Side-chain requirements of a minibinder against bacterial thioredoxin

The target is a bacterial thioredoxin, a member of a family of small proteins that carry out thiol–disulfide exchange. The site comprises a loop bearing a tryptophan and a cysteine, the start of the following helix, and neighbouring segments that offer backbone hydrogen bonds.

Target sequence: MPIADAIVTCPHCGAKNRLGTPPAGQVPVCGACKQPLPWLVEAKAGLSSELSASVPVLVDFWAEWCGPCRMVAPVLEEIARDYAGKIKIVKLNVDHHPLASSAYSVSSIPTLMLFKNGQPVDRIVGALPKGALLQRLMPHLSPKN

Starting binder, 63 residues: GEWILAEYDPETFAYKIKRLRFDKNPEKARKAIEEVRANPNVILVDLESGKPFRYPTVEELLR

Co-folded model of the target and the binder:
């Protein structure tokens, strides 16, 4: 049974890090340089356990057969790097998690849902380029400093 | 089993999805086949295998 955490390269110092679950109220940080890490995870046990974070949580509802969903993935990786410490991104496969999809009335993929304090604050249907996606996200994120 | 009827919208770059069961109902299966054949943006996905079908048969949908 595979239980390995993802390996993430720190964008600040290049150290490889195992991306585990941070302590409550905290974000993942690099073990070497202490800078925030890109926080992008796959939902394993459903969605509700992933929404408990001190930063906004962006959920990507996707499926393997969905070509446009594959176009969104690299944009989310860029945002996770650019906004490390400011956002958590969760990828949720709708074929594997039908209860989560129905609970949030997700009837199209890709759909991105943004959560703050456990509550949905935006829903974005379809594949958007990075700039358009950031325009929707930025009102809800802390400023980059 | 369970299937997904998915319709691609090229304006949004998204698939609109609906979960379906055919439950030994050949009429429901024939209607789904007609929809797929009438619209090139529509596919049926076998949820168990994750395989998309462009030209499913009634027998495939009823299994």
């Amino acid at each position: 049974m595979p239980i390995a955490d993802a390996i993430v390269t720190c964008p600040h110092c290049g150290a490889k890090n195992r991306l585990g679950t941070p302590p409550a109220g905290q974000v993942p940080v690099c073990g070497a340089c202490k800078q925030p890490l890109p926080w992008l995870v796959e939902a394993k046990a459903g969605l509700s356990s992933e929404l408990s974070a001190s930063v906004p949580v962006l959920v990507d509802f996707w499926a393997e057969w969905c070509g446009p969903c594959r176009m969104v993935a690299p944009v989310l990786e860029e945002i996770a790097r650019d906004y490390a410490g400011k956002i958590k991104i969760v990828k949720l496969n709708v074929d594997h998690h039908p209860l989560a999809s129905s609970a949030y009335s997700v009837s199209s993929i890709p759909t991105l849902m943004l959560f703050k304090n456990g509550q949905p604050v935006d829903r974005i249907v379809g594949a958007l380029p990075k700039g358009a996606l950031l325009q929707r996200l930025m009102p809800h994120l802390s400023p980059k400093n | 089993g369970e299937w997904i009827l998915a319709e691609y919208d090229p304006e949004t770059f998204a698939y609109k999805i609906k979960r379906l069961r055919f439950d030994k109902n050949p009429e429901k299966a024939r209607k789904a086949i007609e929809e797929v054949r009438a619209n090139p943006n529509v596919i049926l996905v076998d949820l168990e295998s994750g395989k998309p079908f462009r030209y499913p048969t009634v027998e495939e949908l009823l299994r």

All structures and all gains or losses in binding described here are computational predictions, untested by experiment.

The binder's second strand and the loop before it form backbone hydrogen bonds with the target: T12 and F13 with target A127, Y15 with target I109, and I17 with target S107. Binder I4, A6, Y15, I17 and V45 gather around target W65. Each candidate is made from, and compared with, the working design, meaning the best so far, which is initially the starting binder.

1. The first candidate is A6R + T12L + V45W. Binder A6 and V45 rest against target W65, and loop residue T12 bonds to the backbone of target A127. It is a far poorer predicted binder, with no reliable placement on the target. Arginine and tryptophan may overcrowd the space around W65, although no single mutation can be blamed.

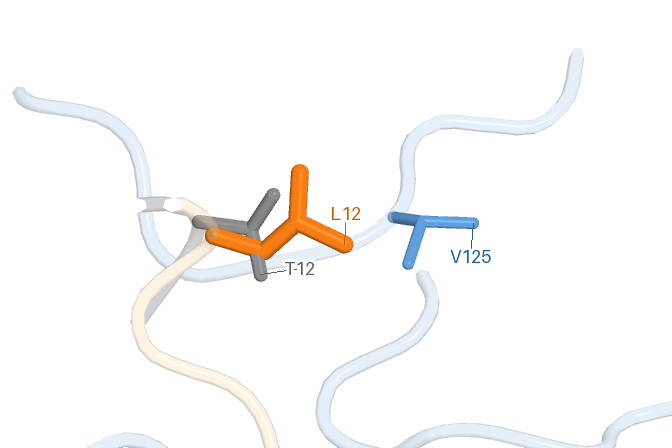
T12L beside target V125, with the old side chain in gray, the new one in orange and target residues in blue. Only one of the repeated predictions is pictured each time, with dashes for its possible hydrogen bonds; the text follows the consensus of the predictions, so the two can differ.

2. Y15M + I17L alters the second strand, where Y15 contacts target W65, C66 and P68, and I17 contacts target W65, S107 and I109. Predicted binding is poorer. Both replacements keep these partners and their backbone bonds, but binder T12 loses its bond to target A127 and binder R19 leaves target P98. The new shapes may seat the strand differently.

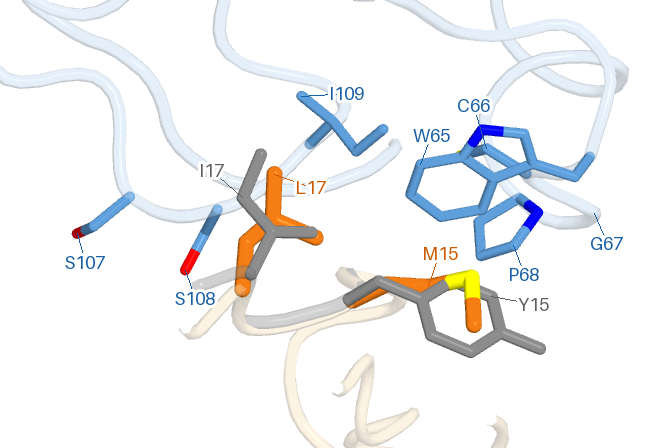
Y15M + I17L with target W65, C66, P68, S107 and I109.

3. In T12H + K16Y + R19M, the original residues respectively bond to target A127, graze target S107 and S108, and lie against target P98. The result is a poorer predicted binder. H12 keeps the backbone bond and Y16 settles on S107, while M19 has no lasting contact and binder I17 stops packing against target I109. The added tyrosine contact apparently cannot offset a cost elsewhere.

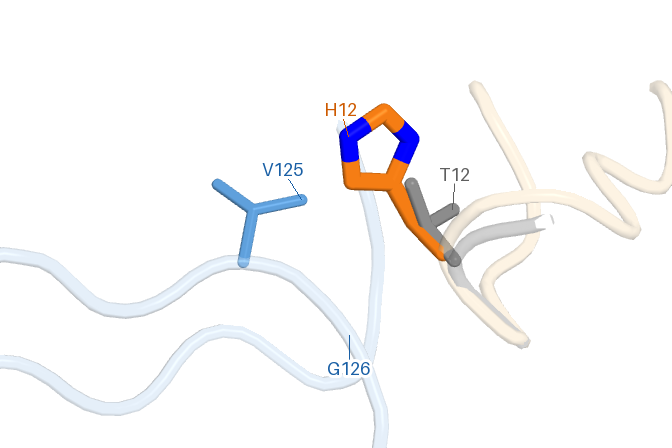
T12H near target V125 and G126.

4. L47V + P52A changes a loop leucine that touches target D95 and a fourth-strand proline with no persistent contact. Predicted binding is essentially unchanged, and the mutations are not kept. V47 only brushes D95, as A52 does target W65, suggesting that the leucine contact contributes little.

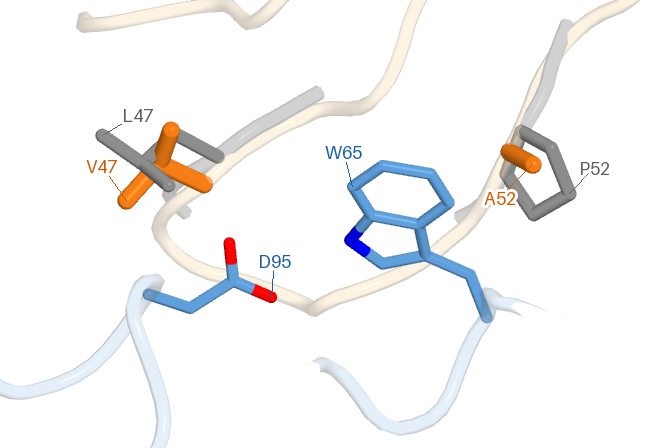
L47V + P52A with target W65 and D95.

5. F13M + Y15F replaces two aromatic residues, F13 against target A127 and Y15 against target W65, C66 and P68. The candidate is a comparable predicted binder and is not adopted. M13 exchanges its packing and backbone bond with A127 for contact with target M71, while F15 preserves the tyrosine's contacts. The hydroxyl at position 15 therefore seems dispensable.

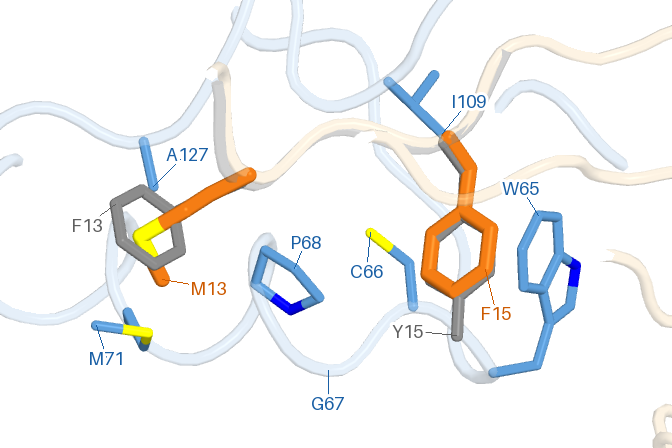
F13M + Y15F with target W65, C66, P68, M71 and A127.

6. A6L + Y8W falls on the first strand, where A6 meets target W65 and Y8 meets target P68. Binding is predicted to be much poorer, and the complex cannot be modelled with confidence. As in candidate 1, position 6 grows, which hints at limited room beside W65, though the larger ring at position 8 could also interfere.

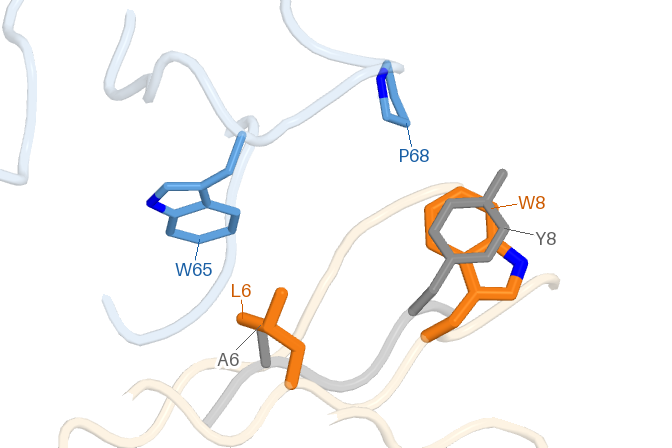
A6L + Y8W with target W65 and P68.

7. I4R + A14I + R19I involves I4 on target W65, R19 on target P98, and A14, which lightly touches target I109, P110, V125 and G126. A far poorer predicted binder results. R4 forms a salt bridge with target D95, I14 presses on V125 and G126, and binder F13 reaches target P68, but I19 makes no stable contact and binder T12 loses its backbone bond. A branched side chain at position 14 may lever the adjacent loop away from the target.

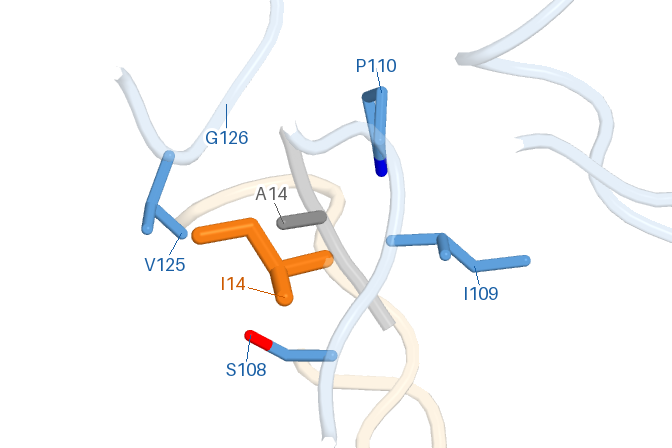
A14I among target S108, I109, P110, V125 and G126.

8. F13M + R19M puts methionine at the positions contacting target A127 and P98. Predicted binding stays level, so the working design stands. M13 again trades A127 for target M71, and M19 finds no steady partner. Binder I4 and I17 also lose their packing on target W65, and I17 on target I109. The contacts do not explain why these losses cost so little.

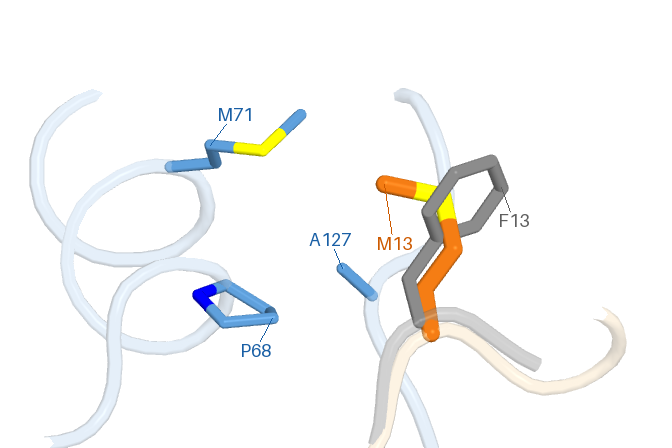
F13M with target P68, M71 and A127.

9. F13W + A14L + K16I changes F13 on target A127, A14 near target P110 and V125, and K16 at the edge of target S107 and S108. This is a much poorer predicted binder. W13 lies on target P68 and M71, L14 meets V125, and I16 remains peripheral. Binder T12 loses its backbone bond, and binder I17 its packing on target W65. The resemblance to candidate 7 supports, without proving, a size limit at position 14.

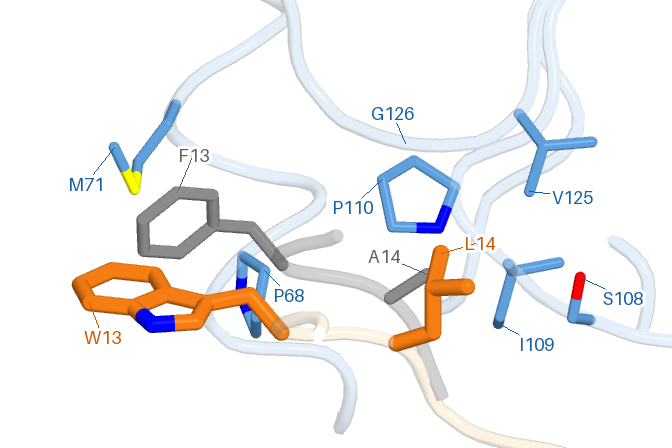
F13W + A14L with target P68, M71, P110 and V125.

10. I17Q + R19H replaces the isoleucine lying among target W65, S107 and I109 and the arginine on target P98. The prediction is for far poorer binding, with no dependable bound arrangement. Since candidate 8 tolerates losing R19, the likelier cause is the polar glutamine in a largely hydrophobic spot.

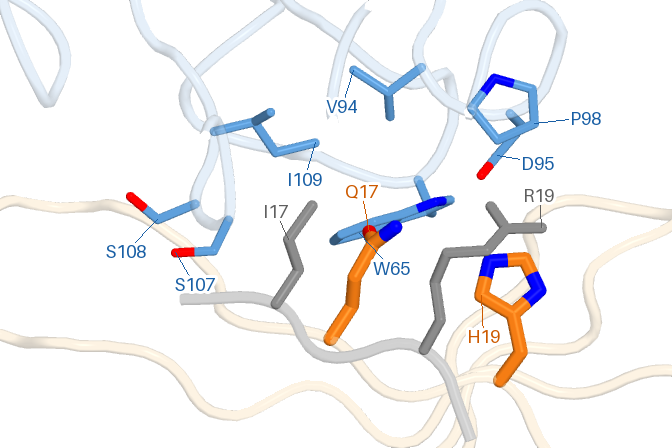
I17Q + R19H with target W65, P98, S107 and I109.

11. I4V + Y15F + V45T alters three residues that all contact target W65. The candidate is a poorer predicted binder. V4 no longer holds a contact, whereas F15 and T45 retain theirs. Y15F is tolerated in candidate 5, so suspicion falls on the shorter reach of V4 or the hydroxyl that T45 brings near the indole ring.

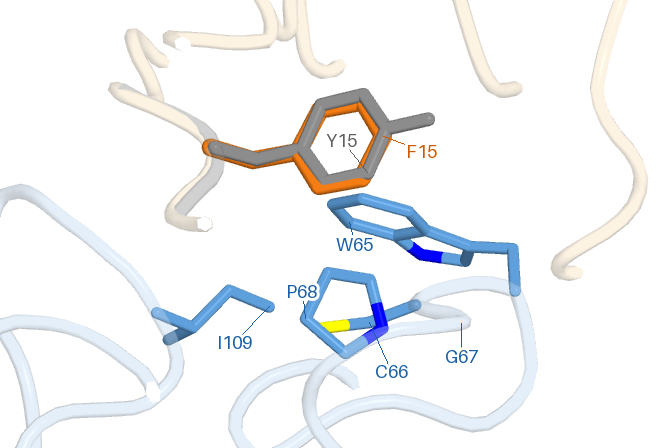
Y15F with target W65, C66, G67, P68 and I109.

12. T12I + L47A changes two loop residues, T12 bonded to target A127 and L47 resting on target D95. It gives a better predicted binder and becomes the working design. I12 keeps the backbone bond and A47 only skims D95, while binder F13 gains contact with target P68 and binder P52 with target W65. Isoleucine retains threonine's branching but is nonpolar, which may suit nearby target V125. Alternatively, the smaller A47 may let the binder settle closer.

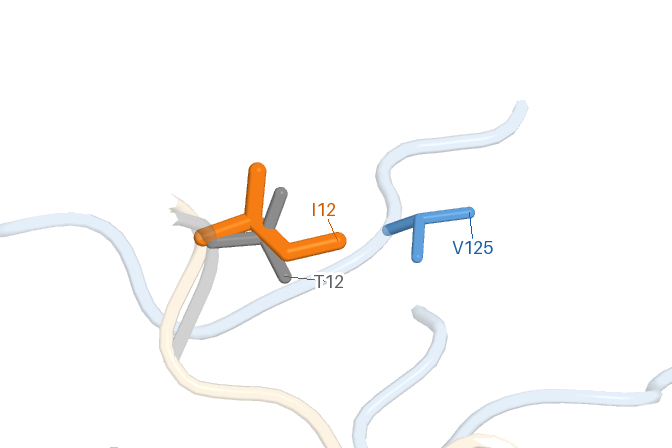
T12I beside target V125.

13. Y8V + I12Y replaces the ring on target P68 and the new isoleucine, whose backbone bonds to target A127. Predicted binding is far poorer, and the binder's position becomes uncertain. Valine may be too short to cover the proline, or tyrosine may fit the loop badly.

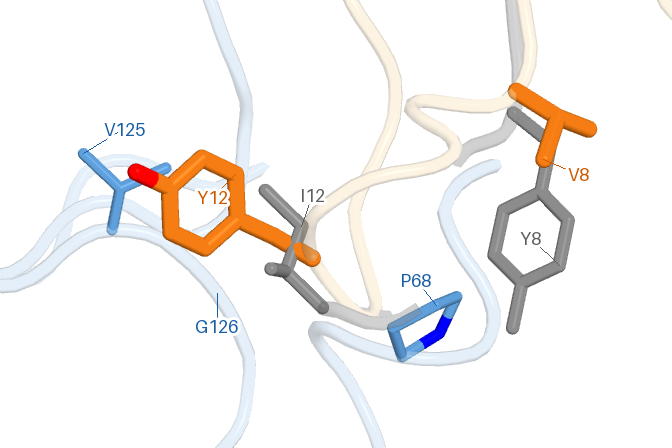
Y8V + I12Y with target P68, V125 and G126.

14. I4V + K16Y revisits I4, on target W65, and K16, in faint contact with target S107 and S108. The candidate is neither a better nor a poorer predicted binder and is set aside. V4 grazes target W65 and D95, and Y16 stays marginal. Although the background differs, this tolerance points toward T12H in candidate 3 and V45T in candidate 11 as the costlier mutations.

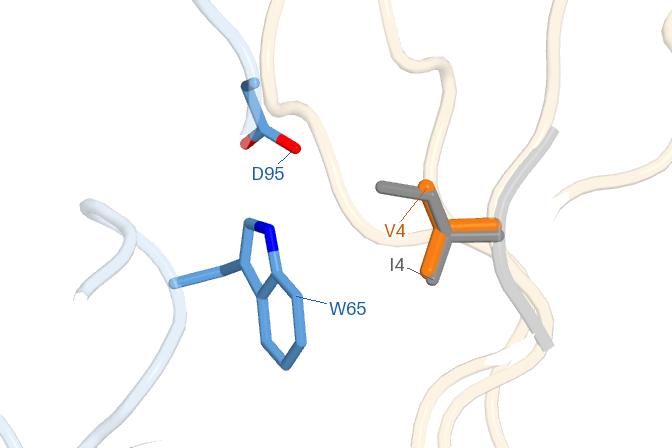
I4V with target W65 and D95.

15. A14G + Y15W + I17L changes the lightly engaged A14, Y15 on target W65, C66 and P68, and I17 on target W65, S107 and I109. A poorer predicted binder emerges. G14 makes only glancing contacts and L17 keeps its partners, but neither W15 nor binder Y8 now packs against P68. Binder I12 gains target V125, and binder F13 gains target M71 and A127. Uncovering P68 may outweigh these gains, though glycine's flexibility or I17L, shared with candidate 2, could contribute.

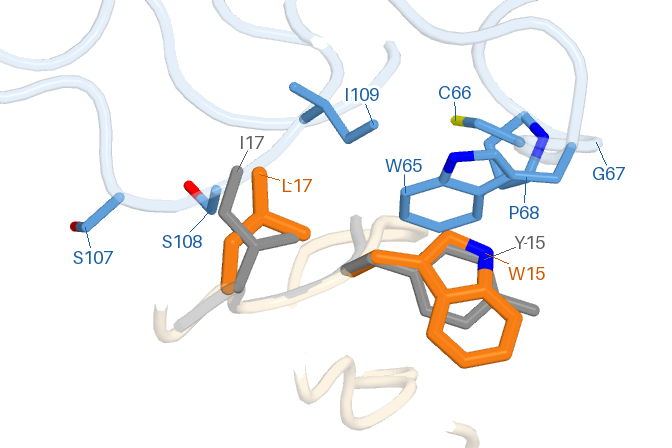
Y15W + I17L with target W65, C66, P68, S107 and I109.

16. In F13M + A47V + G50S, F13 starts on target P68 with a backbone bond to target A127, A47 brushes target D95, and fourth-strand G50 lightly touches target W65 and D95. The candidate is a better predicted binder, and its mutations are kept. M13 retains both interactions and adds target M71, V47 rests against D95, and S50 hydrogen-bonds to it. F13M and valine at position 47 appear earlier in neutral candidates, so the serine is a plausible source of the gain, but its effect is not isolated.

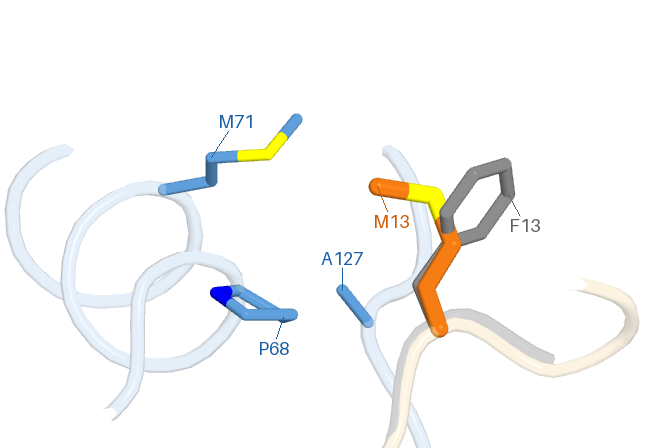
F13M among target P68, M71 and A127.

Candidate 16 is the best design overall and a better predicted binder than the start, from which it differs by T12I + F13M + L47V + G50S.

Final sequence: GEWILAEYDPEIMAYKIKRLRFDKNPEKARKAIEEVRANPNVILVDVESSKPFRYPTVEELLR

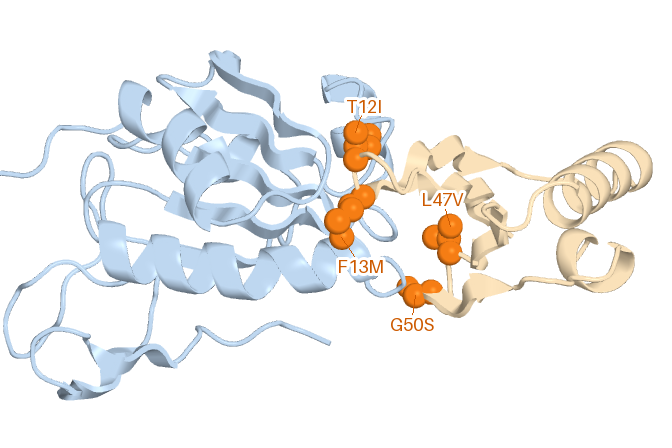
The final complex, with the target in pale blue, the binder in pale orange and the side chains of T12I + F13M + L47V + G50S as orange spheres.

The predictions favor a binder whose backbone pairs with target S107, I109 and A127 while hydrophobic side chains enclose target W65 and P68. On the binder, this means a small alanine at position 6, tyrosine at 8, tyrosine or phenylalanine at 15, isoleucine at 17 and valine at 45. At the margins, they favor isoleucine at 12, methionine at 13 reaching target M71, and a compact residue at 47 together with a serine at 50 that bonds to target D95. Positions 4, 16 and 19 appear more permissive. With the caution that every mutation is assessed alongside others, the predictions argue against bulk at 6, 14 or 45, polar groups at 17 or 45, histidine or tyrosine at 12, and changes at 8 or 15 that uncover target P68.